A phenylalanine on a loop of the target offers a greasy ring to an approaching binder, in a site that also includes charged helices and the start of the chain. The target is regulator of G protein signaling 10 from snakes (Serpentes), possibly just one domain of it.

Target sequence: MFTRAVSRLSRKRPPSEITDNDSKPCSSHQILNGTTRWAQSLESLLEDPEGVKKFRDFLKREFSEENVLFWQACEEFKKIQDEKQMKAKANEIYKHFLSNKASYQVNVEGQSRLDESILEKPHPLMFQKLQDQIFNLMKYDSYNRFLKSDTFLKLKETEEQEENSPDSQTAAKRASRIYNT

Starting minibinder, 92 residues: WEERLIEEAAELLQEFEERLQARLARRDADDDFFDDDDDDDGPFTEEELAALYRWQRARQIFRKLLQEAREGGAGSPRFREALNAFYRIVRR

Backbone model:
Amino acid sequence: MFTRAVSRLSRKRPPSEITDNDSKPCSSHQILNGTTRWAQSLESLLEDPEGVKKFRDFLKREFSEENVLFWQACEEFKKIQDEKQMKAKANEIYKHFLSNKASYQVNVEGQSRLDESILEKPHPLMFQKLQDQIFNLMKYDSYNRFLKSDTFLKLKETEEQEENSPDSQTAAKRASRIYNT
Amino acid sequence: WEERLIEEAAELLQEFEERLQARLARRDADDDFFDDDDDDDGPFTEEELAALYRWQRARQIFRKLLQEAREGGAGSPRFREALNAFYRIVRR
């Protein structure tokens, strides 16, 4: 019973798969940098190195930075093409995040299916199901709190003030007015 | 003293888990069939999901407390911050 509940937490959740919390959607999605991009989705946040840095700082204050570190390690793992490097990285990920003695152990189900025999014959997607669990855990919990955090809101306010300066906004917003109506 | 703090934290975590498990068992008495192989079917209420996420955070922080205690850092500000965050989660 409790294991079933934990599995559900780690799965993709159906409500708001299309996130609306930042969506007054218009062409601003295409000009995206900074906090506007981060607020569109966790995917967009994780694609931006500055976004990851701010999110990791937030997770560190919540004692869960290993979640994003694990996610990133799995992304790097999937890009490895050399078998020796892949095996070394797989062992590193297992020892760092998944073993019972890991310093950065993450909360995932099914890590026992990654026994030491699969570490001998790794493949690029061997961590994918675990990575998806951690992504969903962040998406439906930590990410929502990050978007409501003082740190994020202050960064957003600062960017909006800079965006409203005459020099920085002139080309984009004046062009849209020219073709209006 | 570190050991006593860790033991108290472990007891609180277990009590939180038991309360959560009892709550879920009452709602799931007739629902085992519906939770079969559906990966997006989440019958949990918002309060139940929030409690499950708090439980996940509490487990994660508890491991940090154990790590800090083993490394001799239990008097550190980071250990105290983690302990306070832990209590804030499990005392609900």

Every structure and effect described here comes from a computer prediction, and none is measured. The starting binder meets the target's Phe2 mainly with helix 1, its Asn107 and Leu137 with helix 2, and that loop ring, Phe63, with helices 2 and 3. All mutations are in the binder. Each variant is built on, and compared with, the reference: the best design so far.

## Variant 1

Does p.Asp40Ser + p.Gln56Met make this a better binder?

Result: No, it is predicted to be a far worse one. Met56 keeps the backbone hydrogen bond to the target's Asn107 and reaches Val6, but cannot make glutamine's side-chain hydrogen bond to Asn107. That loss probably matters more than loop residue 40 no longer grazing the target's Lys12.

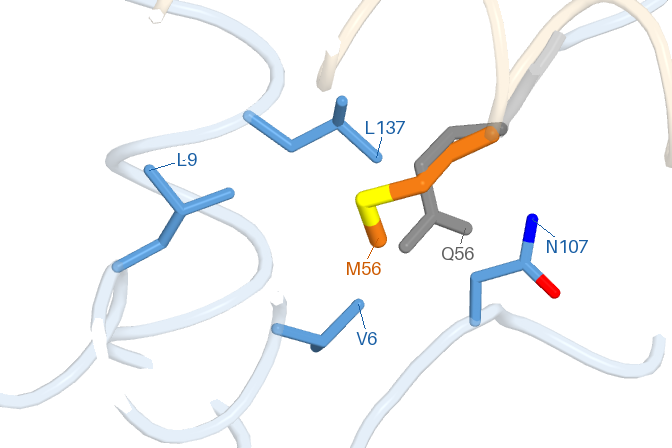
Close-up of p.Gln56Met with target Val6, Leu9, Asn107 and Leu137; in close-ups the old side chain is gray, the new one orange and target residues blue. Throughout, dashed lines are the polar contacts of just the one model drawn; only those that persist from model to model count as bonds in the text.

## Variant 2

Does p.Leu20Ile + p.Arg78Glu weaken binding?

Result: Yes, severely, the prediction says. In the reference, Leu20 in helix 1 rests against the target's Phe2, and Arg78 in helix 3 against Phe63. A differently branched or shorter side chain may cover these rings less well, but the variant cannot be reliably placed on the target.

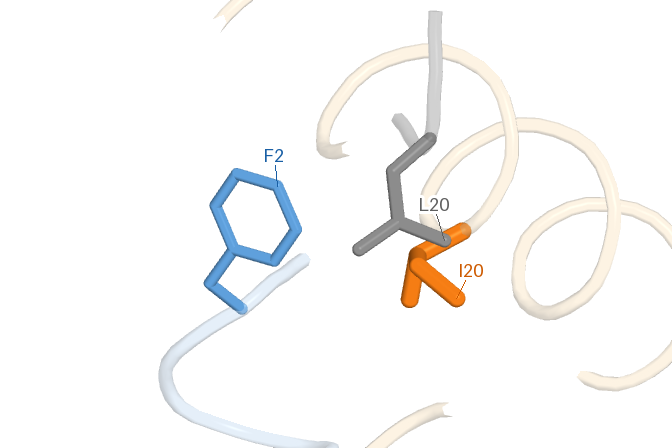
Close-up of p.Leu20Ile with target Phe2.

## Variant 3

Is binding impaired by p.Asp39Leu + p.Lys64Leu?

Result: Yes, predicted binding is badly impaired, and the binder's position is uncertain. Lys64 in helix 2 normally touches the target's Phe63 and forms a salt bridge with Glu66. Leucine cannot pair with that charge, a likelier cause than the change at loop residue Asp39, which only brushes the target's Lys12.

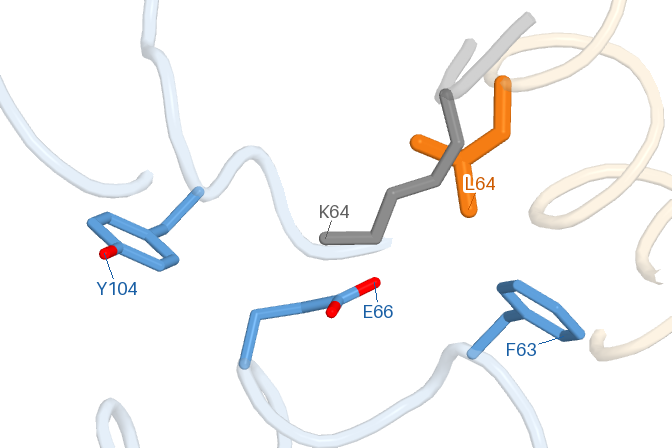
Close-up of p.Lys64Leu with target Phe63, Glu66 and Tyr104.

## Variant 4

Would p.Asp32Arg + p.Tyr53Lys be worth keeping?

Result: No, modelled binding declines steeply, with no trustworthy placement. Asp32 in helix 1 has no lasting target contact, whereas Tyr53 in helix 2 lies against the target's Leu9, Leu137, Tyr140 and Asp141. A lysine charge may be unwelcome on this largely hydrophobic patch.

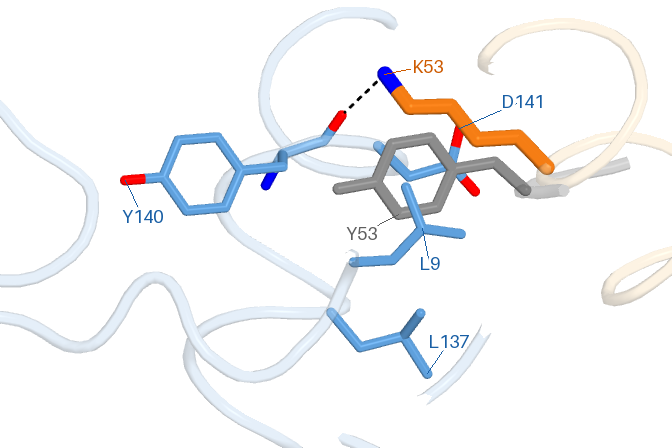
Close-up of p.Tyr53Lys with target Leu9, Leu137, Tyr140 and Asp141.

## Variant 5

Would you expect p.Asp31Phe + p.Tyr53Val to loosen the binder's hold?

Result: Yes, the computed hold loosens greatly. Val53 touches only the target's Asp141, giving up Leu9, Leu137 and Tyr140, while residue 31 in helix 1 makes no lasting contact before or after. Leaving that hydrophobic patch with nothing to replace the tyrosine is a plausible cause.

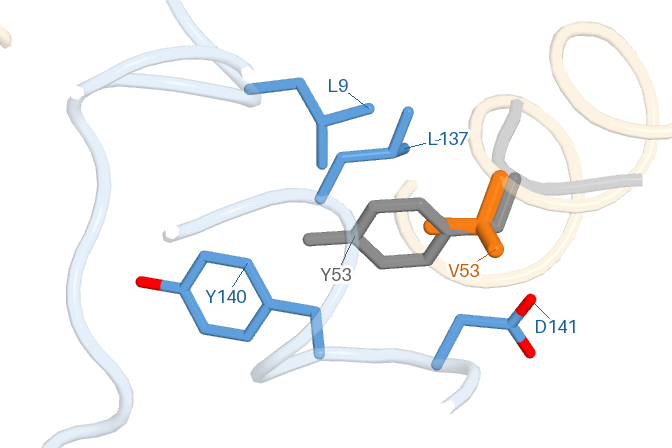
Close-up of p.Tyr53Val with target Leu9, Leu137, Tyr140 and Asp141.

## Variant 6

Does p.Gln56Ala + p.Arg57Glu improve the binder?

Result: No, it is predicted to bind worse. Ala56 retains only the backbone hydrogen bond to the target's Asn107. Glu57 finds the target's Asn67 and Leu137, but replaces arginine's salt bridge to Asp141 with a meeting of like charges. The binder shifts, and either mutation could be responsible.

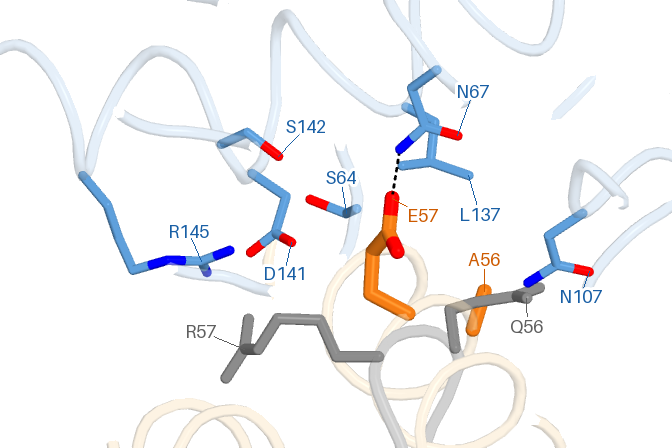
Close-up of p.Gln56Ala + p.Arg57Glu with target residues including Asn67, Asn107, Leu137, Asp141 and Arg145.

## Variant 7

Does p.Asp32Gly + p.Trp55Phe weaken binding?

Result: Yes, by a wide margin in the model. Trp55 in helix 2 spans the target's Phe2 and Val6, while the smaller Phe55 reaches only Phe2. The binder's Gln56 also loses touch with target Leu137. Residue 32 stays out of the interface, though glycine could destabilize its helix.

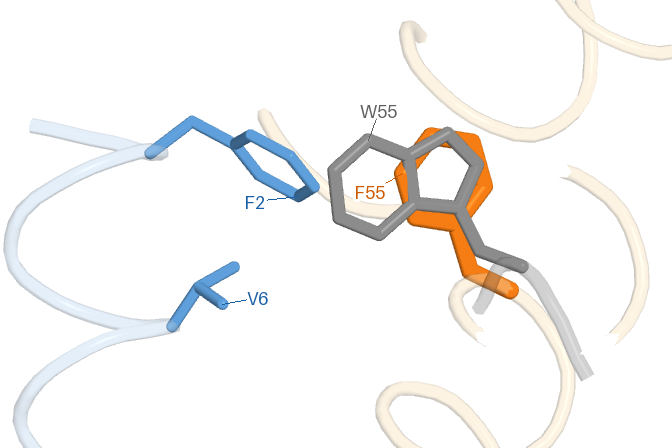
Close-up of p.Trp55Phe with target Phe2 and Val6.

## Variant 8

Is binding impaired by p.Asp32Lys + p.Gln56Glu?

Result: Yes, the prediction is much poorer and yields no dependable arrangement. Glutamate has glutamine's shape, but lacks its hydrogen-bond donor and would bring a charge beside the target's Asn107 and Leu137. That seems the likelier problem, since Asp32 has no lasting contact to lose.

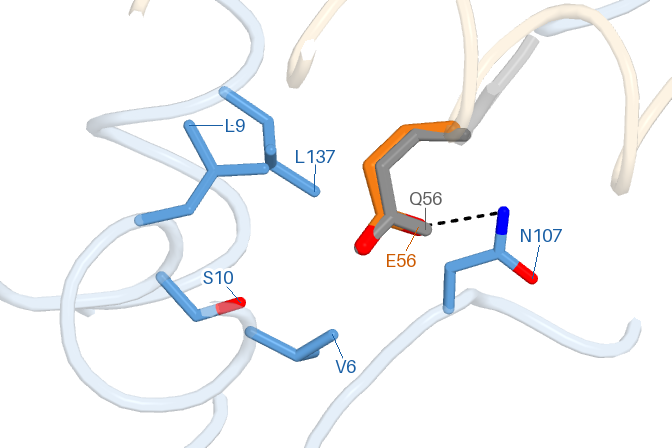
Close-up of p.Gln56Glu with target Val6, Leu9, Ser10, Asn107 and Leu137.

## Variant 9

If p.Asp40Gly + p.Arg63Val were adopted, would binding benefit?

Result: No, predicted binding falls sharply, and the binder has no clear resting place. Arg63 in helix 2 normally hydrogen-bonds to the target's Asn107 and the backbone of Gln105. Valine's short, nonpolar side chain can do neither, which probably outweighs any lost brush between Asp40 and target Lys12.

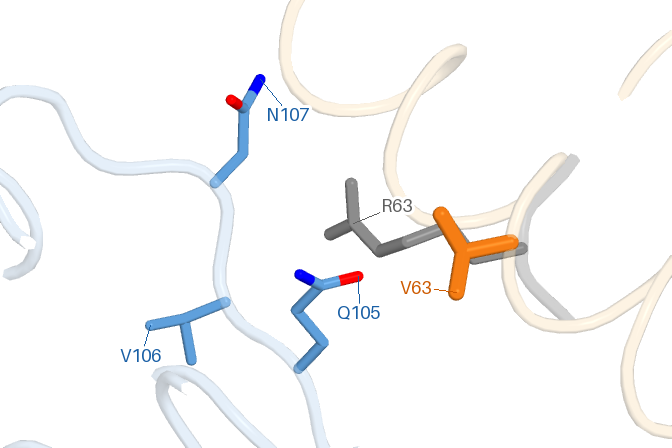
Close-up of p.Arg63Val with target Gln105, Val106 and Asn107.

## Variant 10

Would you expect p.Gln60Asn + p.Lys64Ile to loosen the hold?

Result: Yes, it loosens in the model. In helix 2, the shorter Asn60 still hydrogen-bonds to the target's Glu66 and picks up the Phe63 backbone, but loses Ser64 and Asn67. Ile64 keeps target Phe63 without the Glu66 salt bridge. The binder's Gln56 and Arg63 also lose side-chain hydrogen bonds to target Asn107, suggesting that these polar contacts depend on one another.

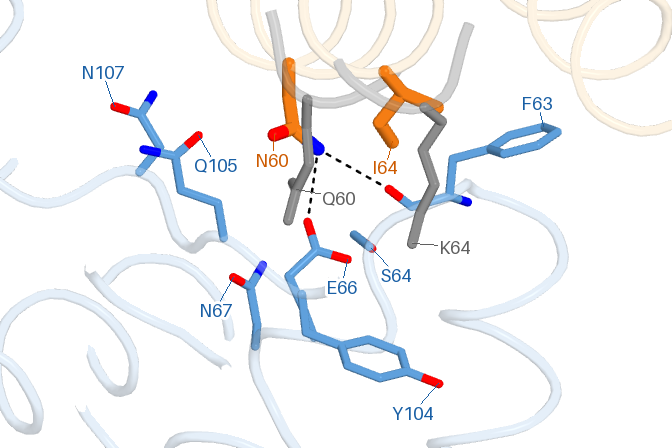
Close-up of p.Gln60Asn + p.Lys64Ile with target residues including Phe63, Ser64, Glu66, Asn67 and Asn107.

## Variant 11

Does p.Asp38Pro + p.Leu52Tyr make this a better binder?

Result: Yes, it is predicted to, and this variant becomes the reference. Leu52 in helix 2 only skims the target's Ala5 and Leu9; the larger Tyr52 settles against Leu9 and Ser10, and the binder's Phe44 now meets Leu9 too. Fuller packing may explain the gain, although Pro38, with no lasting contact, could help by stiffening its loop.

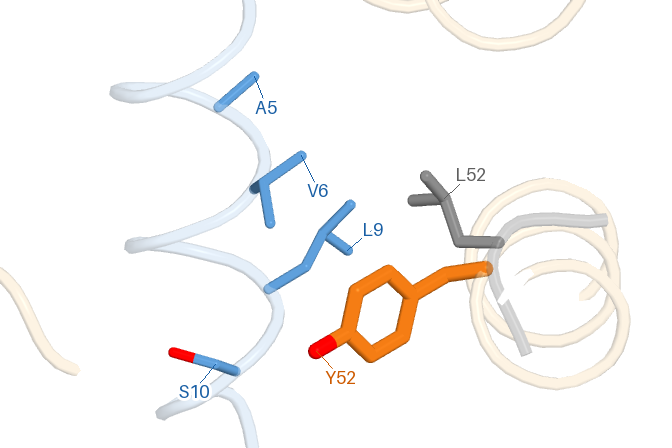
Close-up of p.Leu52Tyr with target Ala5, Val6, Leu9 and Ser10.

## Variant 12

Does p.Asp28Ser + p.Ala82Phe weaken binding?

Result: No, predicted binding looks about the same, and the reference stays. Phe82 in helix 3 touches the target's Phe63, as alanine does, and residue 28 has no lasting contact in either design. The binder's Leu49 gains target Tyr140 while Tyr53 and Gln56 lose some packing, changes that may cancel.

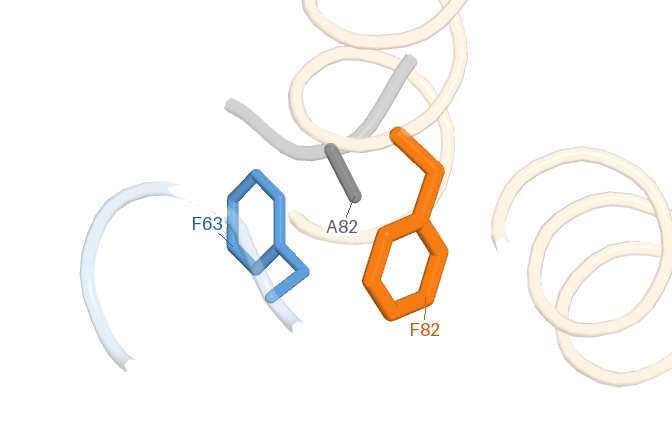
Close-up of p.Ala82Phe with target Phe63.

## Variant 13

Is binding impaired by p.Tyr52Asp + p.Tyr53Phe?

Result: Yes, heavily, according to the model. Asp52 touches only the target's Ala5, abandoning Leu9 and Ser10. The binder shifts, and its Phe44 also leaves Leu9. Because Phe53 keeps the target's Leu137, Tyr140 and Asp141 and adds Val6, the small, charged residue at 52 is the stronger suspect.

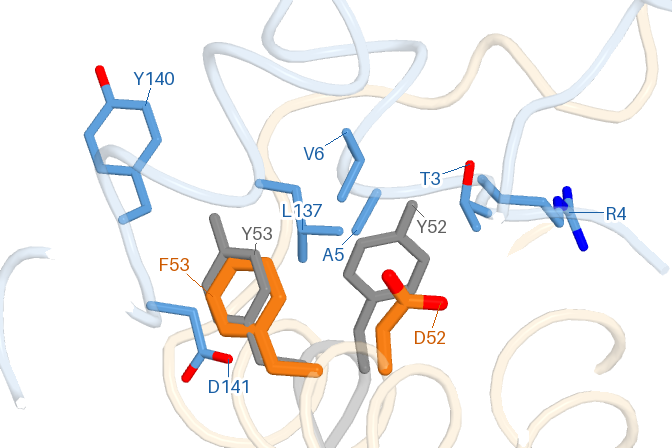
Close-up of p.Tyr52Asp + p.Tyr53Phe with target residues including Ala5, Val6, Leu137, Tyr140 and Asp141.

## Variant 14

Would p.Leu24Pro + p.Asp28Ala be worth keeping?

Result: No, computed binding declines. In the reference, Leu24 covers the target's Ala5 and Leu9. Pro24 loses both and may also distort helix 1, since proline lacks the backbone NH that a helix relies on. Residue 28 remains without a lasting contact.

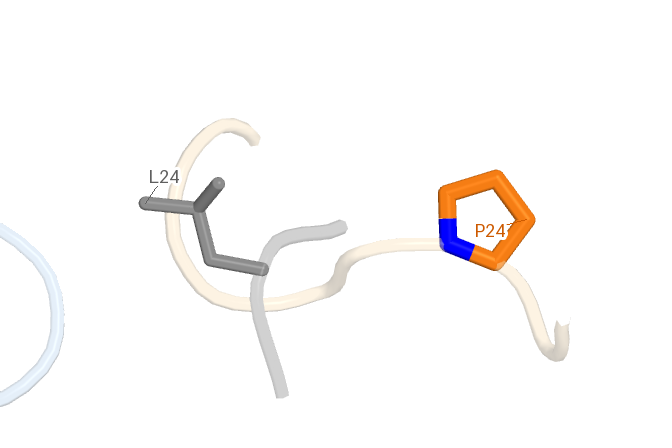
Close-up of p.Leu24Pro, with the old binder overlaid on the new pose and no target residue near enough to draw.

## Variant 15

Would you expect p.Gln56Leu + p.Gln60Asn to loosen the hold?

Result: Yes, the predicted hold is far looser. Leu56 keeps only the backbone hydrogen bond to the target's Asn107, and Asn60 again trades target Ser64 and Asn67 for the Phe63 backbone. The binder's Arg63 lets go of Asn107 as Arg59 takes it up. New hydrogen bonds nearby apparently cannot replace those of the glutamines.

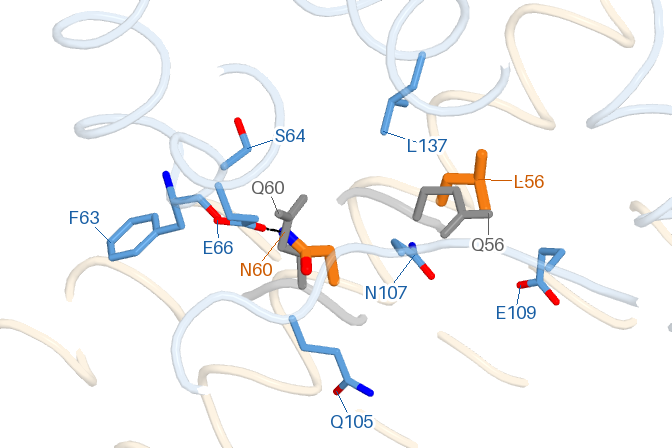
Close-up of p.Gln56Leu + p.Gln60Asn with target residues including Phe63, Ser64, Glu66, Asn107 and Leu137.

## Variant 16

Does p.Asp41Gln + p.Arg59Gln improve the binder?

Result: No, it is modelled as far worse. Loop residue 41 loses a faint touch with the target's Lys12, and residue 59 in helix 2 grazes target Asn107 either way. The binder's Arg63 and Gln67 lose hydrogen bonds to the target backbone at Gln105 and Ser103, respectively. The mutated residues' own contacts do not explain so large a drop.

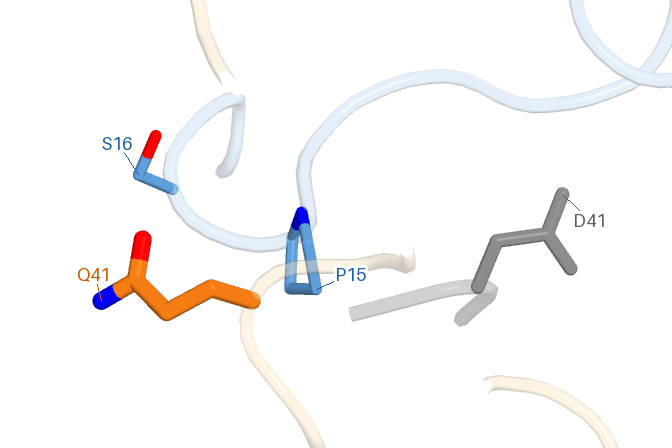
Close-up of p.Asp41Gln with target Pro15 and Ser16, the old binder overlaid on the new pose.

## Variant 17

Does p.Gln21Leu + p.Arg57Asp weaken binding?

Result: Yes, predicted binding is much weaker, with no credible placement. In the reference, Gln21 in helix 1 lies against the target's Phe2 and Arg57 pairs with its Asp141. Aspartate at 57 would probably repel Asp141, as glutamate may in variant 6, though Leu21 could also contribute.

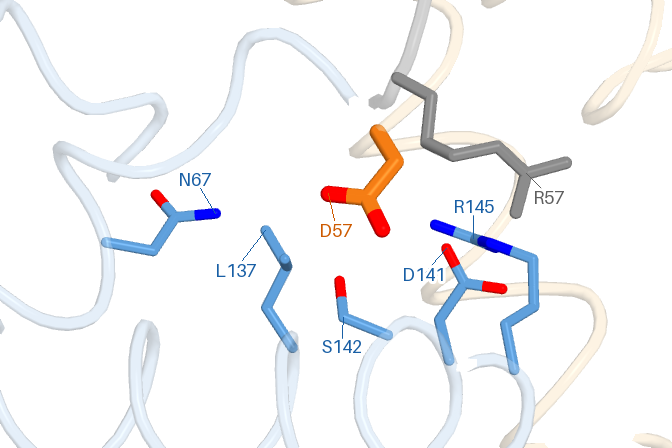
Close-up of p.Arg57Asp with target Asn67, Leu137, Asp141, Ser142 and Arg145.

## Variant 18

Is binding impaired by p.Tyr53Ala + p.Ala82Leu?

Result: Not at all; it is predicted to be enhanced, and this becomes the reference. Ala53 keeps the target's Leu137 and Asp141 but releases Tyr140. The binder's Glu46 and Leu49 take over Tyr140, and Tyr52 reaches Leu137. Neighbors thus seem to compensate for the missing ring, as they do not with Val53, which is tried without Tyr52. Leu82 may also cover target Phe63 better than alanine; the contributions cannot be separated.

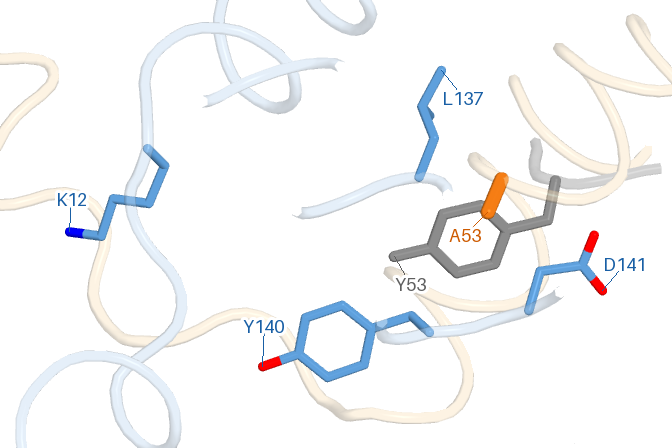
Close-up of p.Tyr53Ala with target Lys12, Leu137, Tyr140 and Asp141.

## What the target wants

The best design is variant 18, carrying p.Asp38Pro + p.Leu52Tyr + p.Tyr53Ala + p.Ala82Leu. It is predicted to bind far better than the start, with a confidently modelled interface.

Final sequence: WEERLIEEAAELLQEFEERLQARLARRDADDDFFDDDPDDDGPFTEEELAAYARWQRARQIFRKLLQEAREGGAGSPRFRELLNAFYRIVRR

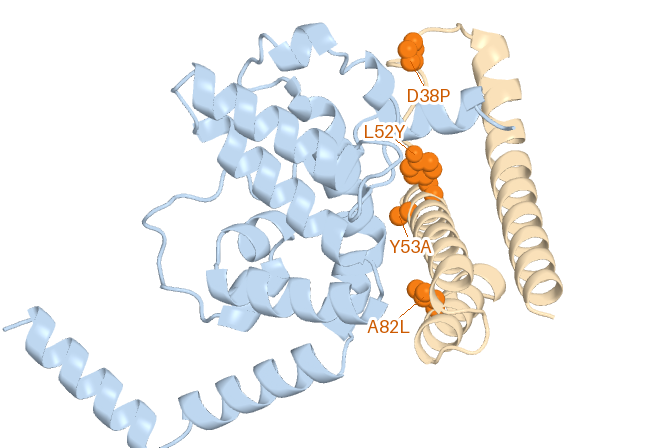
The whole final complex, with the target pale blue, the binder pale orange and side chains that differ from the start as orange spheres.

Mutations here come in pairs, so advice on single positions is inferred. The predictions favor a polar core on binder helix 2: Gln56 and Arg63 hydrogen-bonding to the target's Asn107 and Gln105 region, Gln60 reaching Glu66 and Asn67, and positive charges at 57 and 64 facing Asp141 and Glu66.

Around that core, they favor hydrophobic cover: binder Trp55 at the target's Phe2, and Leu24, Phe44 and Tyr52 around its Leu9. Position 53 can be as small as alanine when neighbors cover the target's Leu137 and Tyr140. Binder Arg78 and Leu82 sit against target Phe63, although extra bulk at 82 does not guarantee a gain.

The predictions disfavor replacing Gln56, shortening Gln60, putting acids at 52 or 57, lysine or valine at 53, nonpolar residues at 63 or 64, a smaller ring at 55, or proline at 24. Even lightly engaged binder residues, such as Asp41 and Arg59, may be costly to change.